# Designing a nanobody against a DUF2442 domain-containing protein

The target is a DUF2442 domain-containing protein from a Chloroflexota bacterium.

Target sequence: MPVSVNILFGKVWVTLDDQRVIGLPLDAFPWLEHATPEQQRNYQASPISIYWPDLEDGIDMEYFTGEWALDRD

Starting nanobody, numbered sequentially along the chain: QVQLQESGGGLVQPGGSLRLSCAASGLTLPIIFMSWYRQAPGKERELVATTVASSGETQYADSVKGRFTISRDNAKNTVSLQMNSLKPEDTAVYYCNLIVLRGLGDEEYWGQGTQVTVSS

Predicted structure:
Amino acid sequence: MPVSVNILFGKVWVTLDDQRVIGLPLDAFPWLEHATPEQQRNYQASPISIYWPDLEDGIDMEYFTGEWALDRD
Amino acid sequence: QVQLQESGGGLVQPGGSLRLSCAASGLTLPIIFMSWYRQAPGKERELVATTVASSGETQYADSVKGRFTISRDNAKNTVSLQMNSLKPEDTAVYYCNLIVLRGLGDEEYWGQGTQVTVSS
């Protein structure tokens, strides 16, 4: 369901296959925040998570789409 | 072929205003982000403002907050940047940028740039 990931203005943004664009604060993911732009672009998206193999870490899709989603402001 | 055309640049006195526009042609894919960047001589290009096409959410660089407003014309594939209270430090070439959805992933497009000069 996630089809694109972008990092802009201190947020990690996921674009879904229905074109929703959902951002989370990048400072919640220091391992991603401190990575190089090249490392940030190297991700693997799936219906359950986004994984960055160079960083050996990921973000569960429930953070973007779940009821308990992080602060949206 | 996708082409971005900026307009509205020029010479203005400090404290003045300009409105930049960017028109997209040949675009058949959904837009994710519409942004304005700028690059002053001898400096790195910097992101100035972004709007999320689906939600209308906006983000601004701290240096322009309260002075610049990004907006989209819903009837057209155009994005504008209203620049008020201009300062000499705002002097730069301003570039329109689109990030569009392309299947699994995205694609980025740039305009040719428009010069903004703020000088007394």

All structures and binding outcomes here are computed predictions, and none has been measured.

## Design 1: positions 50 and 52

Relative to the parent, here the starting nanobody, p.Thr50Asn/p.Val52Tyr sharply reduces predicted binding. In the binder's CDR2, Thr50 originally rests against target Phe9, and Val52 against target Trp13 and Val21. The variant cannot be placed reliably. A polar amide may suit this hydrophobic surface poorly, or tyrosine may crowd it.

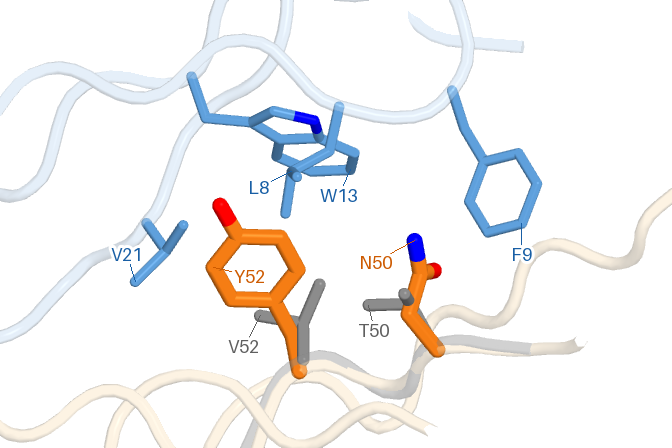
Binder p.Thr50Asn/p.Val52Tyr is laid onto the parent's pose near target Leu8, Phe9, Trp13 and Val21, with old side chains gray, new ones orange and target residues blue. The close-ups each come from a single predicted structure, whose polar contacts are dashed; the text follows the consensus of the predictions, so the two can differ.

## Design 2: positions 50 and 104

All told, p.Thr50Met/p.Leu104Thr is predicted to bind more strongly than the parent. Where Thr50 reaches only target Phe9, Met50 also meets Leu8 and Trp13. In CDR3, Thr104 merely grazes target Val3, against which leucine had rested. Flexible, nonpolar methionine plausibly fills the hydrophobic patch better, although neither edit is tested alone. This design becomes the parent.

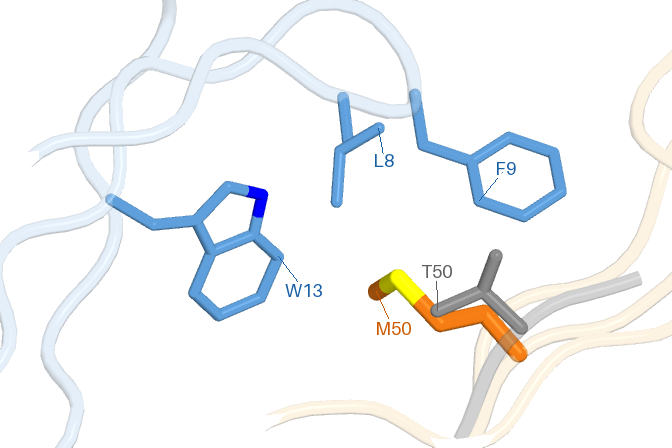
Binder p.Thr50Met is shown with target Leu8, Phe9 and Trp13.

## Design 3: positions 101 and 105

Predicted binding by p.Leu101Phe/p.Gly105Arg trails that of the parent. In CDR3, Phe101 extends leucine's contact with target Val3 to Thr15, Asp17 and Gln19. Arg105, however, lacks the backbone hydrogen bond that glycine makes to Val3. The broader contact apparently fails to compensate, and both edits are dropped.

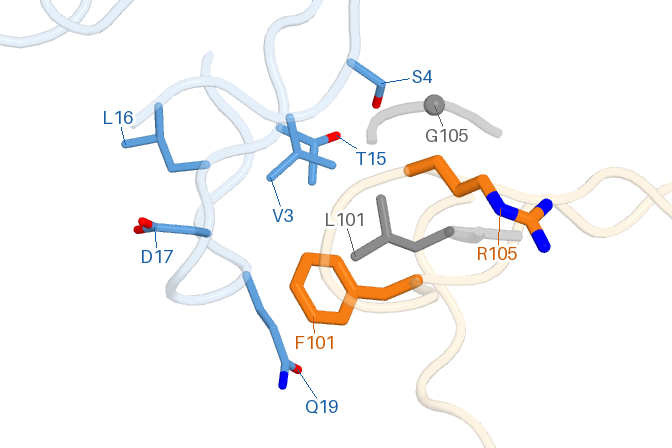
Binder p.Leu101Phe/p.Gly105Arg is shown with target Val3, Ser4, Thr15, Leu16, Asp17 and Gln19.

## Design 4: positions 54 and 103

With p.Ser54Gly/p.Gly103Arg, predicted binding remains about level with the parent. Glycine at CDR2 position 54 gives up serine's hydrogen bond to the backbone of target Gln19, while CDR3 position 103 only brushes target Val3 before and after. The bond may contribute little, unless arginine offsets its loss. The parent is retained.

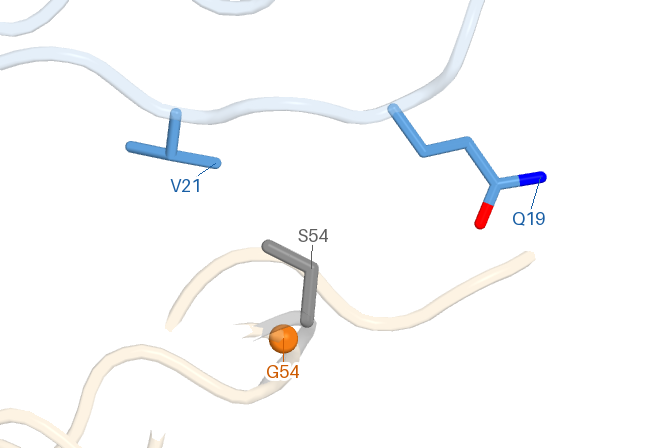
Binder p.Ser54Gly is shown with target Gln19 and Val21.

## Design 5: positions 99 and 101

Overall, p.Ile99Pro/p.Leu101Pro is expected to bind far more weakly than the parent. Binder Ile99 lightly touches target Asn6 and Leu8, and Leu101 lies against Val3; with the prolines, no dependable complex emerges. Proline restricts the backbone and removes its amide hydrogen, so the pair may distort CDR3.

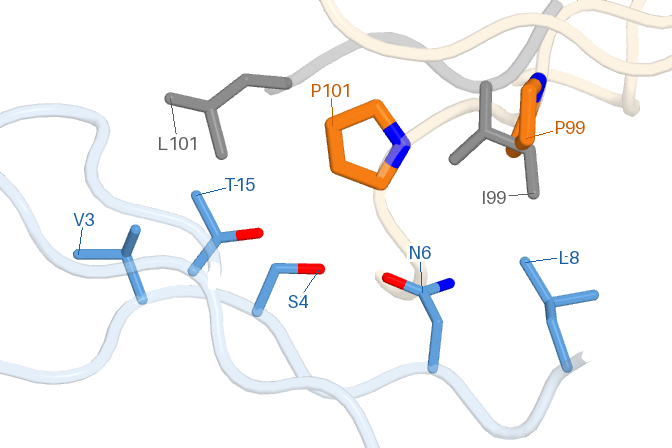
Binder p.Ile99Pro/p.Leu101Pro is laid onto the parent's pose near target Val3, Ser4, Asn6, Leu8 and Thr15.

## Design 6: positions 50 and 104

Modelled binding by p.Met50Arg/p.Thr104Phe falls far behind the parent's. The variant's placement is uncertain, so its contacts cannot be read. Arginine probably brings a poorly compensated charge to target Leu8, Phe9 and Trp13, where methionine sits. The bulk of Phe104, replacing a marginal contact with target Val3, may also matter.

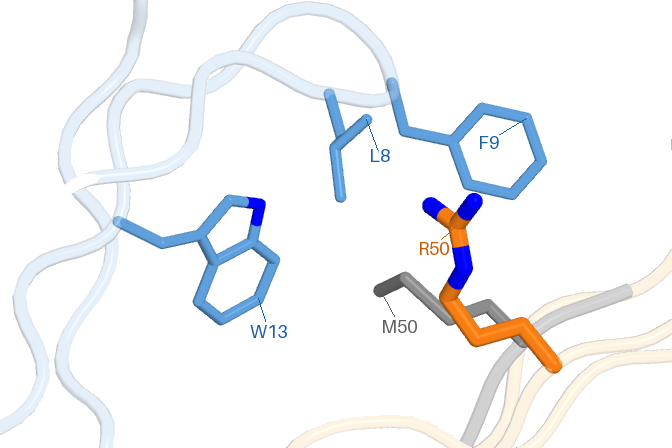
Binder p.Met50Arg is shown with target Leu8, Phe9 and Trp13.

## Design 7: position 105

Relative to the parent, p.Gly105Arg lowers predicted binding. The backbone hydrogen bond to target Val3 again gives way to a glancing contact. This edit alone is therefore costly, and could account for the result of design 3. Glycine's backbone freedom and small size may let CDR3 approach the target strand closely.

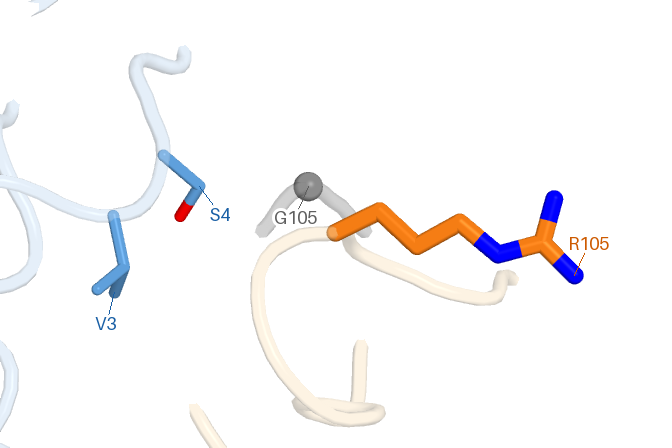
Binder p.Gly105Arg is shown with target Val3 and Ser4.

## Design 8: positions 32 and 105

On balance, p.Ile32Val/p.Gly105Asn binds more weakly than the parent in the prediction. In CDR1, Ile32 rests on target Val21, whereas the shorter valine only skims Val21 and Thr15. Asn105 loses the Val3 hydrogen bond and holds no steady contact. Either loss could be responsible, despite a new contact between binder Gln59 and target Trp13.

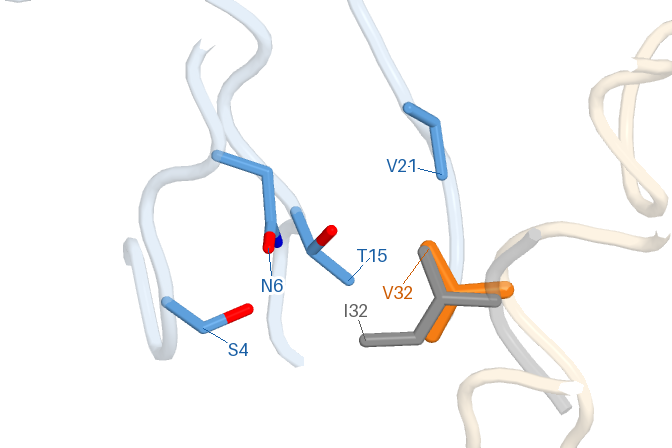
Binder p.Ile32Val is shown with target Ser4, Asn6, Thr15 and Val21.

## Design 9: position 50

Predicted binding by p.Met50Tyr falls well short of the parent's. Yet tyrosine keeps methionine's contacts with target Leu8, Phe9 and Trp13, and adds hydrogen bonds to Trp13 and the Leu8 backbone. Binder Ala61, Leu101 and Asp106 also gain contacts. None of this explains the large decline, though a rigid ring may fit less comfortably than a flexible chain. More contacts need not mean a better design.

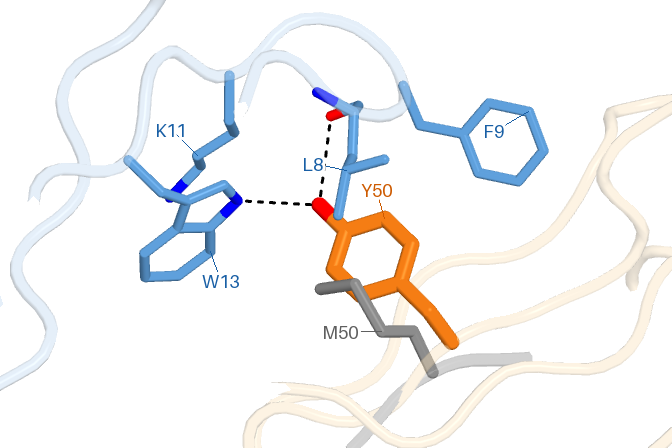
Binder p.Met50Tyr is shown with target Leu8, Phe9, Lys11 and Trp13.

## Design 10: positions 52 and 101

With p.Val52Pro/p.Leu101Val, predicted binding deteriorates severely against the parent. Binder Val52 normally meets target Trp13 and Val21, and Leu101 meets Val3, but the variant finds no convincing arrangement. Proline may reshape CDR2, or the shorter Val101 may lack reach; the effects cannot be separated.

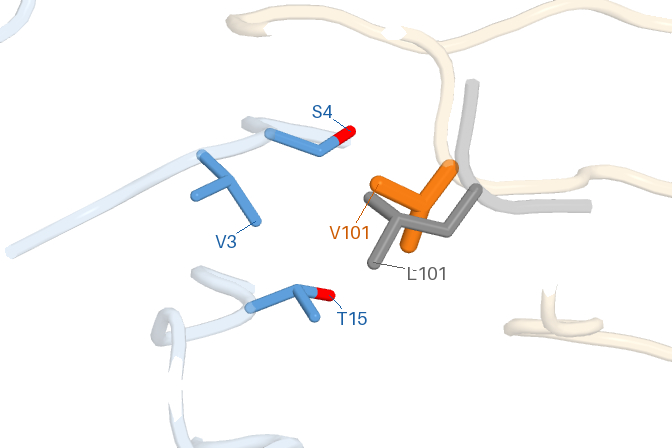
Binder p.Leu101Val is shown with target Val3, Ser4 and Thr15.

## Design 11: positions 33 and 99

Taken together, p.Phe33Arg/p.Ile99Phe is predicted to bind much more weakly than the parent. Phe33 in CDR1 spans target Asn6, Leu8, Trp13 and Val21, while Ile99 lies at the fringe of Asn6 and Leu8. No reliable binding geometry survives. Replacing a central aromatic ring with a charge is a likely cause, although Phe99 could also crowd the site.

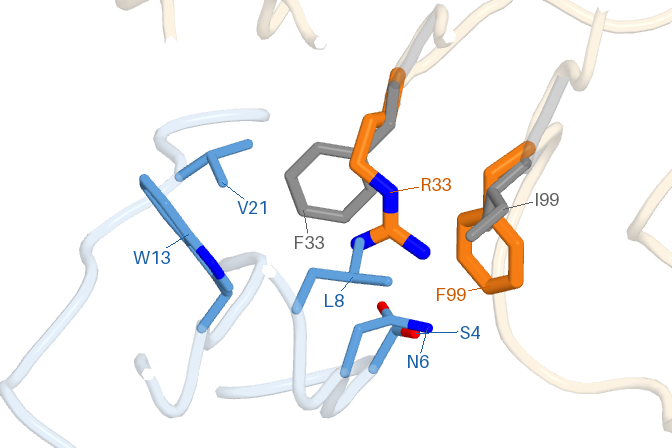
Binder p.Phe33Arg/p.Ile99Phe is laid onto the parent's pose near target Ser4, Asn6, Leu8, Trp13 and Val21.

## Design 12: positions 54 and 106

Computed binding by p.Ser54Val/p.Asp106Glu lags behind the parent's. Val54 trades the hydrogen bond to target Gln19 for simple packing. In CDR3, Glu106 keeps aspartate's hydrogen bonds to target Ser4 and Asn6 and leans on Ser4. Elsewhere, binder Gln59 reaches target Trp13, but Gly105 loses its bond to Val3. The longer acid may displace the neighboring backbone, though valine could share the blame.

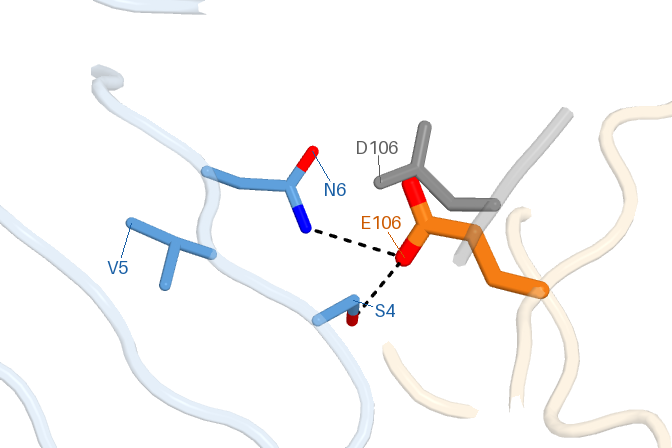
Binder p.Asp106Glu is shown with target Ser4, Val5 and Asn6.

## Design 13: positions 99 and 105

Relative to the parent, p.Ile99His/p.Gly105Ser leaves predicted binding essentially unchanged. His99 keeps only a faint contact with target Asn6, and Ser105 loses the Val3 hydrogen bond. Meanwhile, binder Leu101 gains contact with target Gln19, and Asp106 packs against Ser4. Losing that bond is thus not always costly: a small side chain may permit a compensating adjustment, or His99 may help. Neither edit is kept.

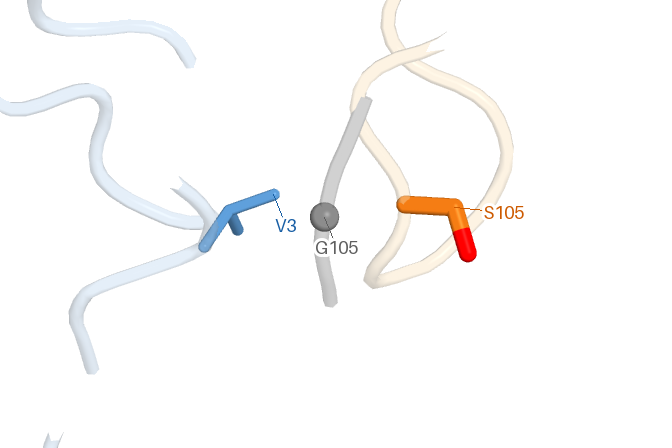
Binder p.Gly105Ser is shown by target Val3, with the old binder laid onto the new pose.

## Design 14: positions 52 and 59

All told, p.Val52Ile/p.Gln59His is expected to bind more strongly than the parent. In CDR2, Ile52 keeps valine's contacts with target Trp13 and Val21, and His59 adds Trp13 to glutamine's contact with Phe9. The gain comes even though binder Glu57 loses both its salt bridge to target Lys11 and its Trp13 contact. Slightly more aliphatic bulk and a flat ring plausibly cover the aromatic surface better. Both edits pass into the new parent.

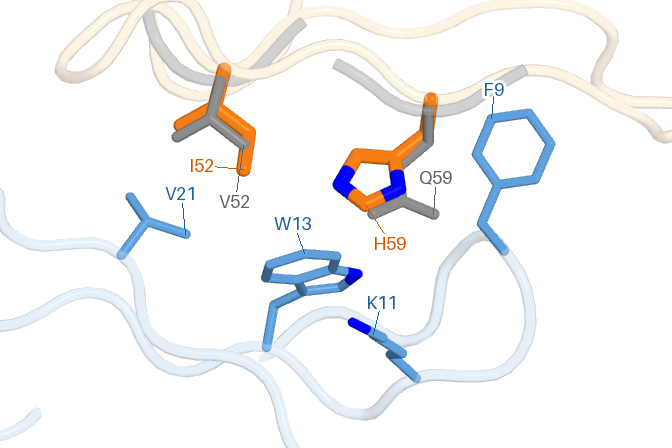
Binder p.Val52Ile/p.Gln59His is shown with target Phe9, Lys11, Trp13 and Val21.

## Design 15: position 55

Predicted binding by p.Ser55Asn resembles that of the parent. Neither residue at this CDR2 position engages the target steadily. Neighboring Ser54 loses its hydrogen bond to target Gln19, which again appears dispensable. The edit is set aside.

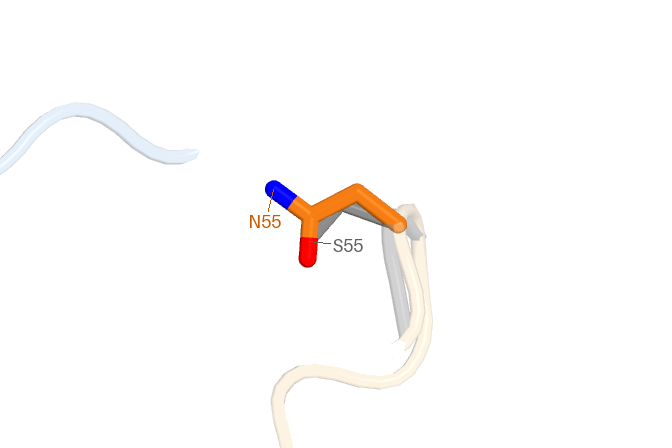
Binder p.Ser55Asn is shown, with no target residue close enough to draw.

## Design 16: position 103

Relative to the parent, p.Gly103Gln improves predicted binding. Glutamine, like glycine, makes only marginal contact with target Val3, so direct contacts do not explain the gain. Binder Leu101 now also reaches target Thr15, suggesting a subtle shift in CDR3. Arginine here brought no net gain in design 4, so merely replacing glycine may not suffice. This design becomes the parent.

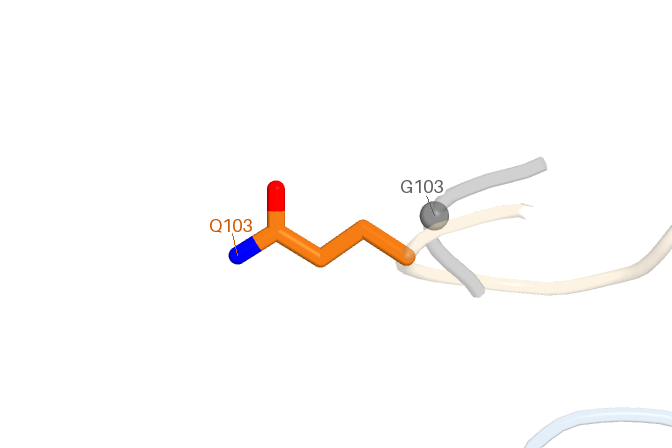
Binder p.Gly103Gln is shown, with no target residue near enough to appear.

## Design 17: position 55

On the new parent, p.Ser55Asn is predicted to bind about equally well. Position 55 again has no lasting target contact, so exchanging small polar residues probably matters little. Serine stays.

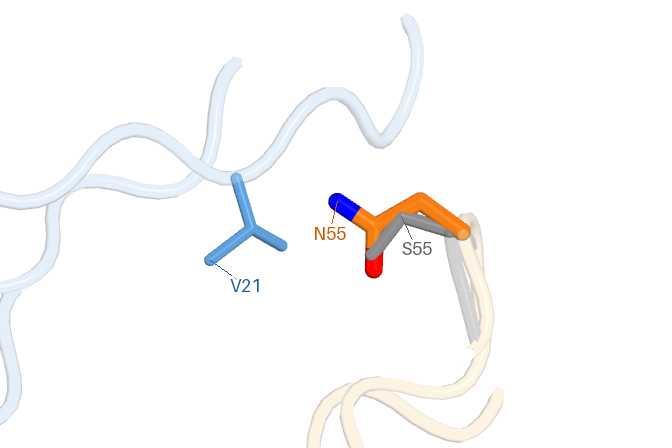
Binder p.Ser55Asn is shown with target Val21.

## Design 18: positions 55 and 102

Modelled binding by p.Ser55Asn/p.Arg102Lys is comparable to the parent's. Asn55 remains unengaged, and in CDR3 lysine preserves both arginine's positive charge and its slight contact with target Val3. Neither edit is carried forward.

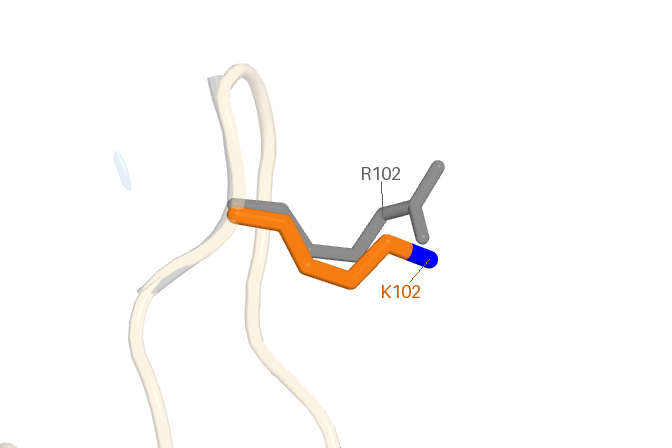
Binder p.Arg102Lys is shown, with no target residue close enough to draw.

## Design 19: position 102

With p.Arg102Lys alone, predicted binding stays near that of the parent. Either basic residue only grazes target Val3, suggesting that the interface scarcely distinguishes them. Arginine is retained.

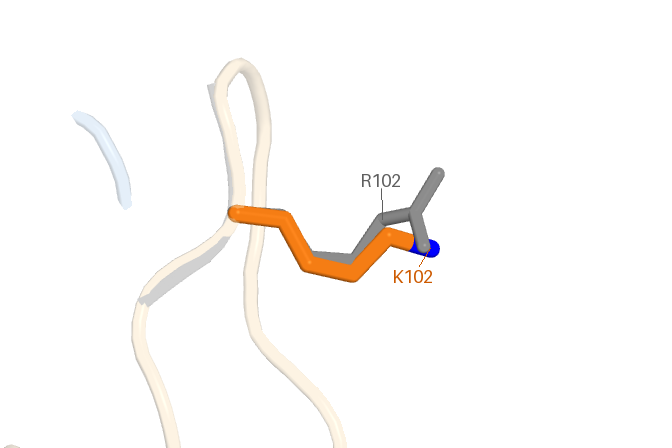
Binder p.Arg102Lys is shown, with no target residue within drawing range.

## The resulting nanobody

The best is design 16, which carries p.Thr50Met/p.Val52Ile/p.Gln59His/p.Gly103Gln/p.Leu104Thr. Its interface is modelled with confidence, and its predicted binding far exceeds that of the starting nanobody.

Final sequence: QVQLQESGGGLVQPGGSLRLSCAASGLTLPIIFMSWYRQAPGKERELVAMTIASSGETHYADSVKGRFTISRDNAKNTVSLQMNSLKPEDTAVYYCNLIVLRQTGDEEYWGQGTQVTVSS

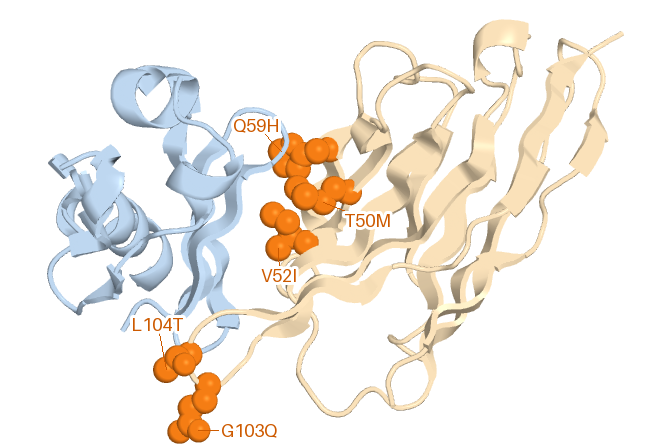
The final complex shows the target in pale blue, the binder in pale orange and side chains that differ from the start as orange spheres.

## What this target wants from a binder

The predictions favor close, largely nonpolar coverage of target Leu8, Phe9, Trp13 and Val21. The binder supplies an aromatic ring at Phe33, aliphatic bulk at framework Leu47 and at Ile52, a flexible chain at Met50 and a compact ring at His59. Alongside, binder Pro30 meets target Gln19, and Ile32 meets Thr15.

In CDR3, they favor hydrophobic Leu101 against target Val3 and Thr15, glycine or possibly serine at 105 beside Val3, and the short acid Asp106 at Ser4 and Asn6. Gln103 helps, apparently indirectly. Positions 55 and 102 tolerate the conservative edits tried, and the polar links to target Lys11 and Gln19 seem expendable.

The clearest edits to avoid are tyrosine at 50 and arginine at 105, each unfavorable alone. Evidence from paired edits also argues against arginine at 33 or 50, asparagine at 50 or 105, tyrosine at 52, proline at 52, 99 or 101, and shortening Ile32 or Leu101.